Scientist: This site on S-adenosylmethionine decarboxylase from Deinococcaceae mixes greasy and aromatic side chains with histidines and serines, on strands bordered by acidic loops. How does a minibinder cover the nonpolar parts without stranding the polar ones?

The target sequence is MTGFADYGLAEGGRWVAEIYGCDFATIENLEVVKEAMTTAVVELGSDPATIHSVFHKFEPQGLSGSVMSPVALVTIHTWPEDNASATLDLYFYRSNVNPEAVIRKLTAAFGAQDTDHYHLWRGARRERNADGTLKELPHGGQDK

The starting binder, 75 residues long, is MLEIDISKFKNGSAVKIEDPDPPPRGAATFFAELGKQKYLVFIATTLKGDIYVAVFKLDDIDDEIFSNNEVYKVN

Structure prediction before any mutation:
């Protein structure tokens, strides 16, 4: 099995992204952000009928929101006034979906000029070598 | 010290909290449960150090959403 060819597909995880230089009008627009995040949750394998979302737009600017399903959760917090920046948190629990492709599409929809993101492996099983030491996990990539 | 009674929030409204020693810009999101009522909570701060808390009641939501995520019980 070439598990590295299917990055992020074997087990669930958390992706954390810091994005900057987004299109100001886009990340200030609650309906646009909600639609983009809902699309991402569907692409992560969610049945649309199970999706719930909550959003709040702060005064004078900025918004927070989460779109959630039994298999995925995407959360955003924006600071349009601070270099049109945002944080994205993505949890996923399906083994046959490429979350990196979904995240890149989502950040492109916001017009991000710079992105830092990290993949945190969660719930990984550790197998043991014959000598009792733990086998090395596959390298989870940080990707810019 | 931040003390918040989430049961008193209007669903989806935010409360501004003054903090004399505010943190730098940041945010947090978490699920909470008080009795049988489930909530989602946003905490966000501004560049000026204001803290906002927004609370949503989660009704008729799929139980698997909660089983797959950390939930804080509130007294």
């Amino acid at each position: 099995m070439t598990g590295f060819a299917d990055y992020g597909l074997a087990e669930g995880g958390r992706w954390v992204a810091e994005i900057y230089g987004c299109d100001f009008a886009t990340i200030e627009n609650l309906e646009v952000v909600k639609e983009a995040m809902t699309t991402a949750v569907v692409e992560l394998g969610s049945d649309p009928a199970t999706i719930h979302s909550v959003f709040h737009k702060f005064e004078p600017q900025g918004l927070s929101g989460s779109v959630m399903s039994p298999v995925a959760l995407v959360t955003i917090h924006t600071w349009p006034e601070d270099n049109a920046s945002a944080t994205l948190d993505l949890y996923f629990y399906r083994s046959n979906v490429n979350p990196e492709a979904v995240i890149r599409k989502l950040t492109a929809a916001f017009g991000a000029q710079d992105t830092d993101h990290y993949h945190l492996w969660r719930g990984a099983r550790r197998e043991r070598n014959a000598d009792g030491t733990l086998k090395e996990l596959p390298h989870g990539g940080q990707d810019k | 010290m931040l003390e918040i009674d989430i049961s008193k929030f209007k669903n989806g409204s935010a409360v501004k909290i003054e903090d004399p020693d505010p943190p730098p810009r940041g945010a947090a999101t978490f699920f909470a449960e008080l009795g049988k009522q489930k909530y989602l909570v946003f905490i966000a701060t501004t560049l000026k150090g204001d803290i906002y808390v927004a609370v949503f009641k989660l009704d008729d939501i799929d139980d698997e959403i909660f089983s797959n995520n950390e939930v804080y019980k509130v007294n």

Colleague: It lays its own strands across that face, with loops and a helix at the edges. All structures and binding outcomes here are computed, not measured.

Scientist: The first round is T45F, on the binder's second strand, where the threonine's backbone hydrogen-bonds to target W79. What happens?

Colleague: It underperforms in silico, and the model cannot place the binder reliably. Phenylalanine has the same backbone groups, so the ring may disturb the strand that presents them.

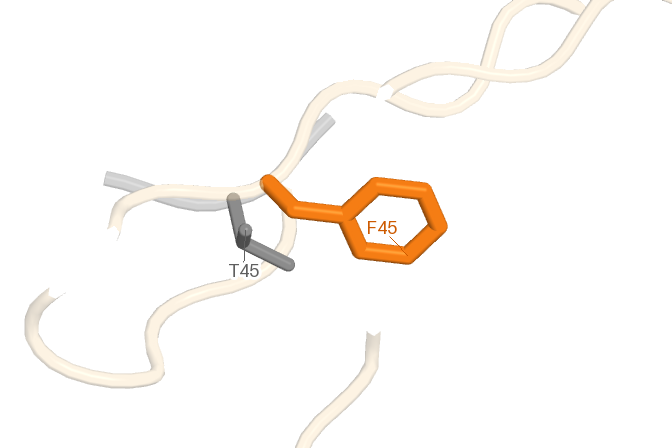
T45F is overlaid on the earlier pose, with the old side chain gray and the new one orange; target residues, blue in these close-ups, are too distant to appear. Here and below, any dashes link polar atoms that lie close in one sampled model; the text follows the consensus of the predictions, so the two can differ.

Scientist: What about D60N? That loop aspartate only grazes target H52.

Colleague: The result is a poorer predicted binder with an uncertain pose. Losing the charge might affect the loop, but so faint a contact explains little.

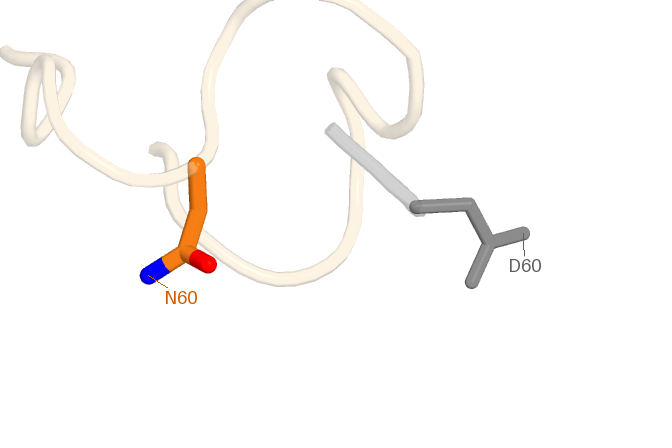
D60N is overlaid on the earlier pose, with no target residue near enough to draw.

Scientist: Take R25M+F31R+I65L. The binder's loop residue R25 lies against target W79, salt-bridges to D82 and hydrogen-bonds to S85. Its strand residue F31 covers target M68 and L73, and its helical I65 meets M68, S69 and P70.

Colleague: Together they underperform in silico, with no dependable pose. Methionine cannot form a salt bridge, and arginine brings charge to a greasy patch. Either could hurt, as could leucine's different shape.

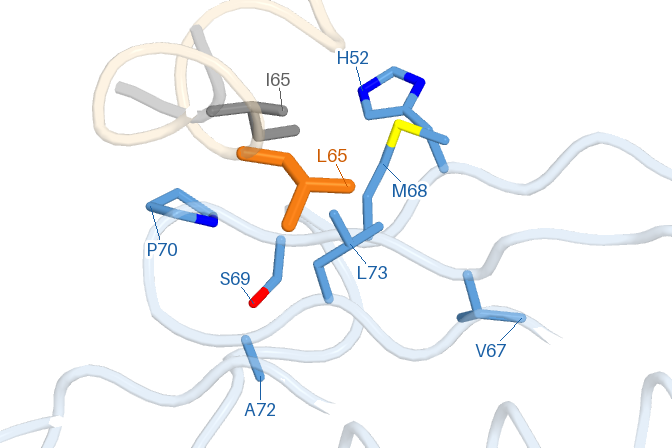
I65L is overlaid on the earlier pose near target M68, S69 and P70.

Scientist: And A28G, where the first-strand alanine just brushes target H77?

Colleague: It ties with the starting design in silico, though its pose is uncertain. The methyl group seems to contribute little, and we keep the alanine.

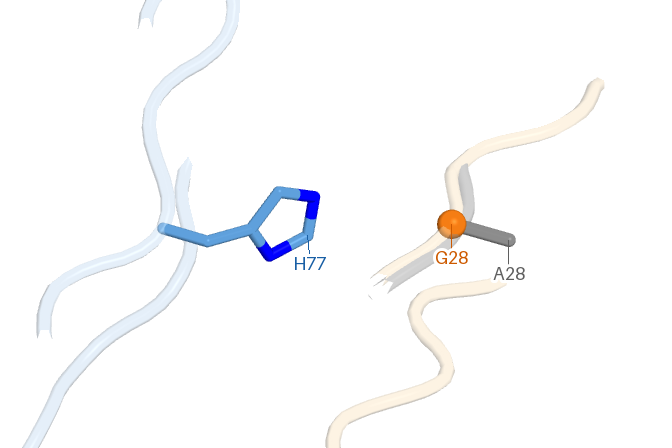
A28G is shown beside target H77.

Scientist: How does F31W+D62K fare? Binder F31 rests on target M68 and L73, and the loop's D62 on target P70.

Colleague: It is a poorer predicted binder, without a trustworthy placement. The larger ring may crowd its patch, or the charge reversal may unsettle the loop. The pair cannot tell us which.

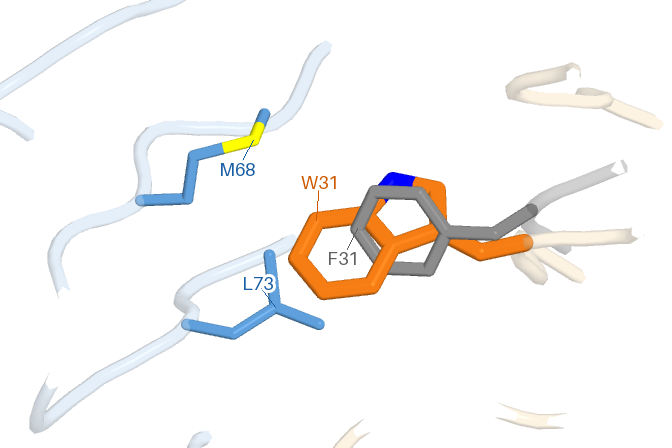
F31W is shown with target M68 and L73.

Scientist: Consider A14S+T45V+E64G. The binder's loop residue A14 touches target H56, T45 has its backbone bond to target W79, and the helical E64 leans on target P70.

Colleague: This underperforms in silico, and the pose is again unresolved. Serine adds polarity, valine removes a hydroxyl and glycine tends to loosen helices, so there are several possible causes.

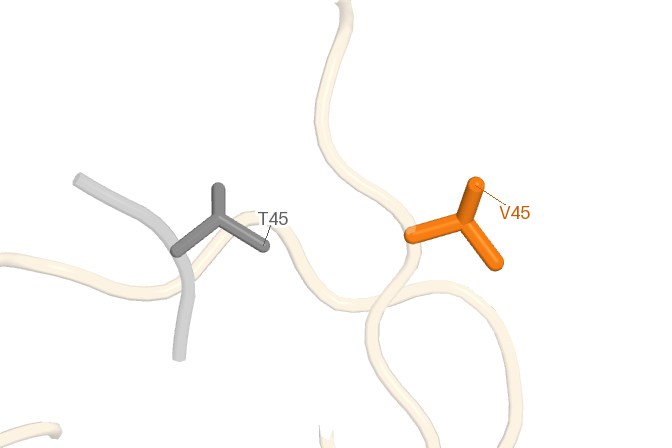
T45V is overlaid on the earlier pose, with no target residue within drawing range.

Scientist: What does A44V do? That second-strand alanine sits against target F58.

Colleague: It outperforms the starting design in silico and becomes the working design. Valine keeps F58 and also reaches target W79. Its branched side chain suits a strand and probably fills space between the aromatic rings.

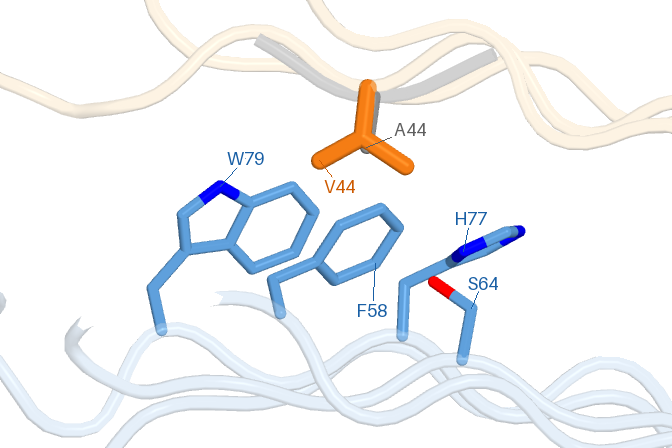
A44V is shown among target F58, S64, H77 and W79.

Scientist: On the same strand comes F42Y. The phenylalanine lies over target V54, S64, G65 and H77.

Colleague: That makes a poorer predicted binder. Tyrosine hydrogen-bonds to the side chain and backbone of target S66, but loses V54, while binder V44 loses W79. Accommodating the hydroxyl seems to cost more in packing than the bonds repay.

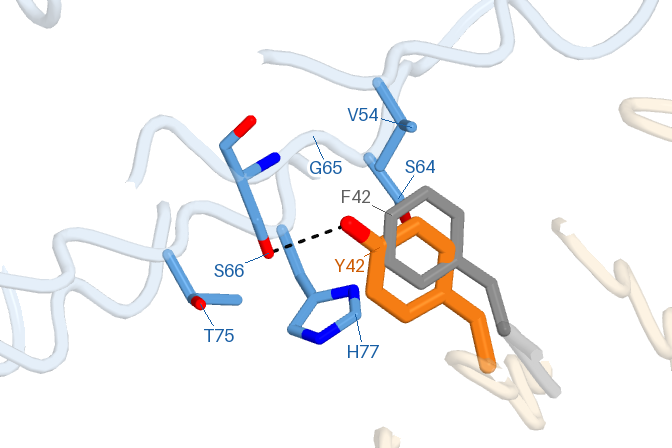
F42Y is shown with target V54, S64, G65, S66 and H77.

Scientist: Then T46R+F56H+D62V. The binder's second-strand T46 is marginally in touch with target W79 and E81, its third-strand F56 contacts target V54 and F55, and D62 meets target P70.

Colleague: The combination outperforms the working design in silico, and all of it carries forward. R46 lies along target W79, hydrogen-bonds to the T78 backbone and forms a salt bridge with E81. Binder H56 keeps target V54 and both touches and hydrogen-bonds to the target's own H56, while V62 only skims P70.

Elsewhere, binder F42 gains target H56 and binder A54 gains target F58, though binder Y52 loses its bond to the target's E59 backbone. The new polar partnerships are plausible causes, but no replacement is isolated.

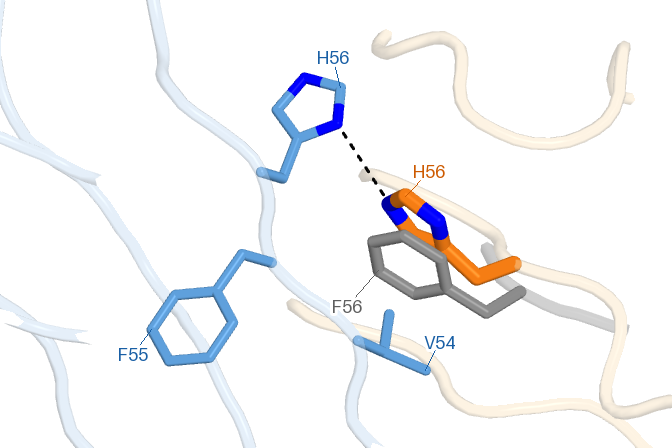
F56H is shown facing target V54, F55 and H56.

Scientist: What of A27L+F42T? The binder's first-strand A27 nestles against target H77 and W79, and F42 now spans target V54, H56, S64, G65 and H77.

Colleague: It is a far poorer predicted binder. L27 holds no lasting contact, and T42 scarcely reaches S64 and H77. Despite some new contacts nearby, binder A14 and A54 lose target F58, and the bond between the histidines goes. Threonine probably leaves a hollow, and leucine may be too large for its spot.

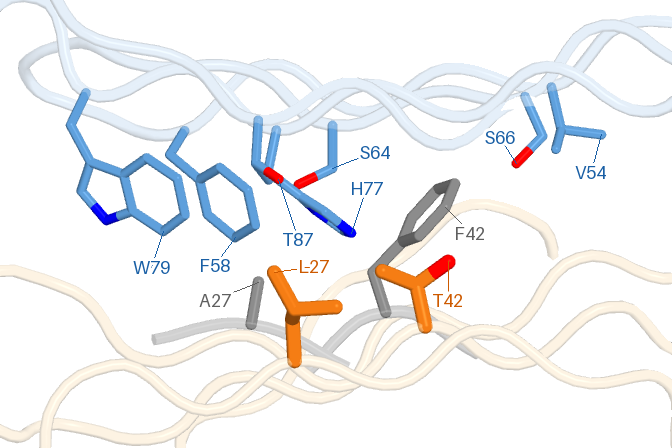
A27L+F42T is shown with target V54, F58, S64, H77 and W79.

Scientist: And R25Y? The arginine contacts target W79 and D82, with a salt bridge to D82 and a hydrogen bond to S85.

Colleague: It underperforms in silico. Tyrosine still rests against W79 and D82, but both polar interactions disappear. That suggests covering this acidic edge is not enough, and the arginine's charged tip matters.

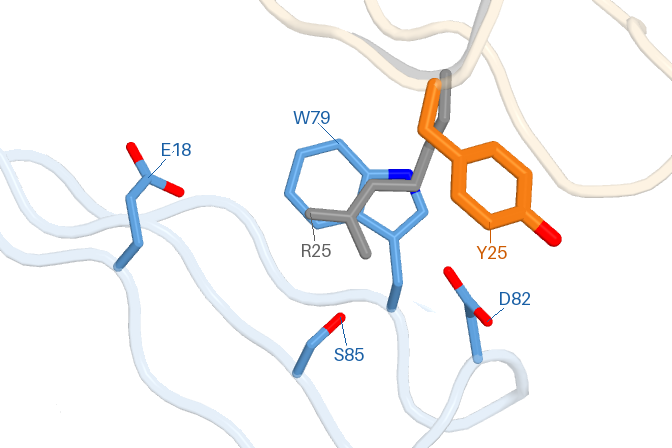
R25Y is shown with target E18, W79, D82 and S85.

Scientist: Now T45S+H56Y. Binder T45 bonds through its backbone to target W79, and binder H56 contacts target V54 and H56, hydrogen-bonding to the latter.

Colleague: The pair gives a poorer predicted binder. Those contacts survive, and tyrosine adds a bond to the target's F55 backbone, but binder A54 loses target F58. The larger ring may shift the strands, or serine may support its strand less well than threonine.

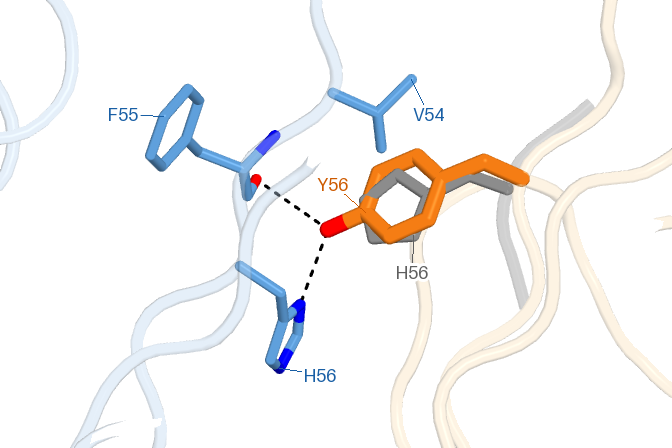
H56Y is shown opposite target V54, F55 and H56.

Scientist: What about N68M in the binder's helix? The asparagine hydrogen-bonds to the backbone of target P70, rests on target Y93 and bonds to it through its own backbone.

Colleague: The two versions come out level in silico, so N68 stays. Methionine loses the bonds and only brushes P70 and Y93. These edge interactions appear dispensable, although the contacts don't show why.

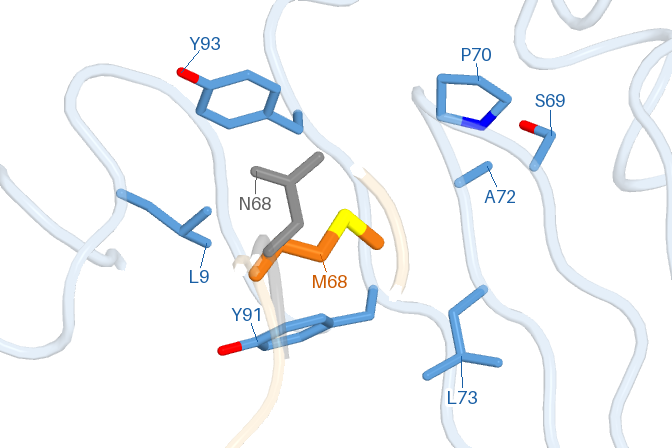
N68M is shown near target P70, L73, Y91 and Y93.

Scientist: Take A27V+L47F+I61Q. Binder A27 meets target H77 and W79. In the binder's loops, L47 lies against target E81 and D82, and I61 against target H52.

Colleague: This set underperforms in silico. V27 keeps its partners, F47 retains only a faint touch on E81, and Q61 trades packing for a backbone bond to H52. Binder R46 gains a bond to the target's Q61 backbone, and binder V62 reaches H52. The lost loop packing may outweigh those gains.

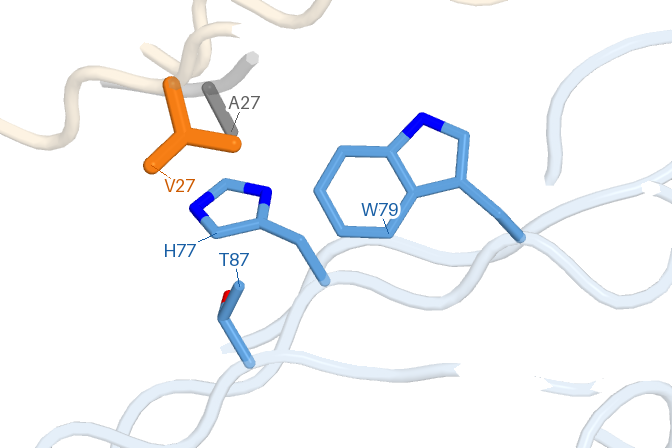
A27V is shown with target H77, W79 and T87.

Scientist: And S13L, where the loop serine is barely within reach of target H56?

Colleague: It is neither a better nor a poorer predicted binder, and is not adopted. Leucine stays just as marginal, so its extra nonpolar surface apparently finds little to cover.

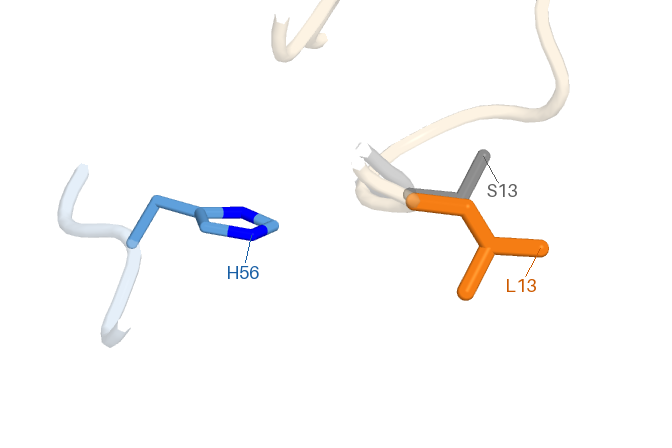
S13L is shown near target H56.

Scientist: How about L40T+F42N? Both second-strand residues touch target V54, and F42 also covers target H56, S64, G65 and H77.

Colleague: They underperform in silico. T40 hardly reaches V54, and N42 retains only S64 and H77. Binder L47 also loses target E81, and binder I61 loses target H52. Smaller polar side chains probably leave the center underfilled.

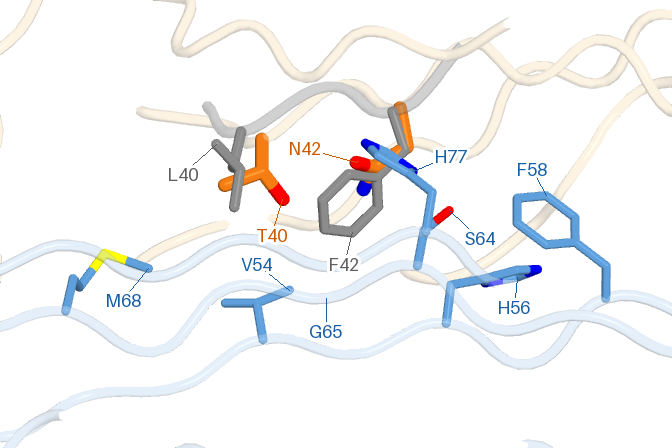
L40T+F42N is shown with target V54, H56, S64, G65 and H77.

Scientist: What happens with N69D, just past the binder's helix? The asparagine hydrogen-bonds to target Y93.

Colleague: We get a poorer predicted binder, and aspartate makes no persistent contact. It lacks the amide's hydrogen-bond donor and is costlier to shield from water, either of which could explain the loss.

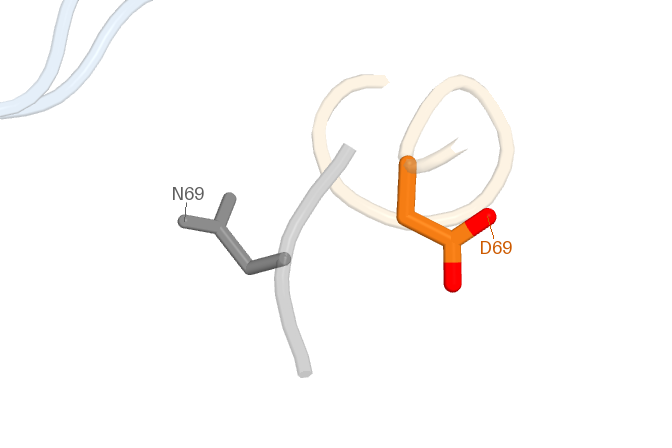
N69D is shown with the old binder overlaid on the new pose and no target residue close enough to draw.

Scientist: Consider F31P+V44I+D60G. Binder F31 covers target M68 and L73, V44 touches target F58 and W79, and D60 now has no stable partner.

Colleague: That underperforms in silico, even though binder V62 picks up target H52 and M68. I44 keeps both aromatic partners, G60 remains unengaged and P31 loses its contacts. Proline is a likely culprit, since it removes the ring and fits strands badly, but it is not tested alone.

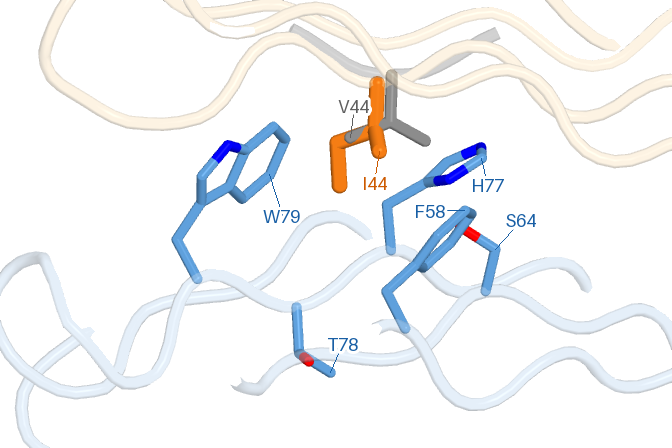
V44I is shown among target F58, S64, H77, T78 and W79.

Scientist: And S13K+V62P? In the binder's loops, S13 grazes target H56 and V62 grazes target P70.

Colleague: This is a better predicted binder, and both replacements stay. K13 remains peripheral, while P62 settles against target H52. Proline may also stiffen the loop leading into the helix, though a contribution from lysine's charge cannot be excluded.

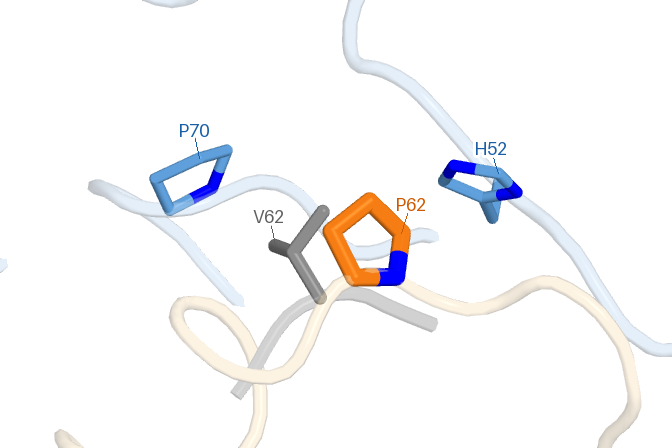
V62P is shown with target H52 and P70.

Scientist: Where does that leave the design?

Colleague: The best overall carries S13K+A44V+T46R+F56H+D62P relative to the start. It is a far better predicted binder than the starting design, with a confidently modelled interface.

Its sequence is MLEIDISKFKNGKAVKIEDPDPPPRGAATFFAELGKQKYLVFIVTRLKGDIYVAVHKLDDIPDEIFSNNEVYKVN

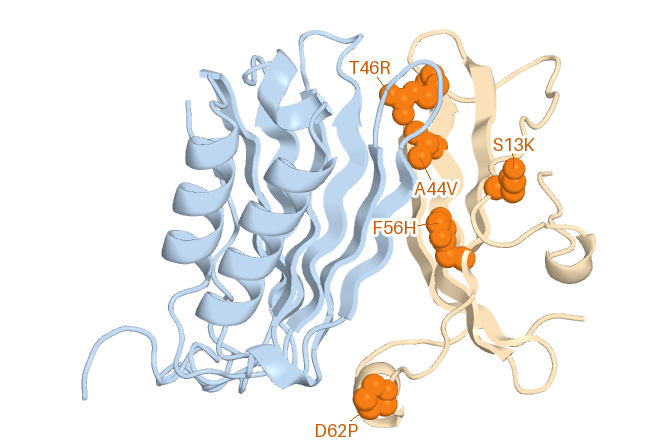
The final complex shows the target in pale blue, the binder in pale orange and the side chains that differ from the start as orange spheres.

Scientist: So what does this target want from a binder?

Colleague: The predictions favor a well-filled nonpolar center. Binder F42 spans the target's strands from V54 to H77, with L40 beside it, and V44 fits against target F58 and W79. Binder A27 lies against target H77 and W79, while binder F31 and I65 cover target M68.

Around that center, they favor matched polar partners: binder R25 for target D82 and S85, and neutral N69 for target Y93. Binder R46 at target E81, histidine 56 opposite target H56 and P62 against target H52 also belong to the best design, though their support comes from combined replacements.

They argue against a hydroxyl on the ring at binder position 42, a bulky ring at 45, and losing the charge at 25 or 60. Small polar residues at 40 and 42 and departures from phenylalanine at 31 also fare poorly, though only in combinations. Above all, the predictions discourage gaining a hydrogen bond at the expense of central packing.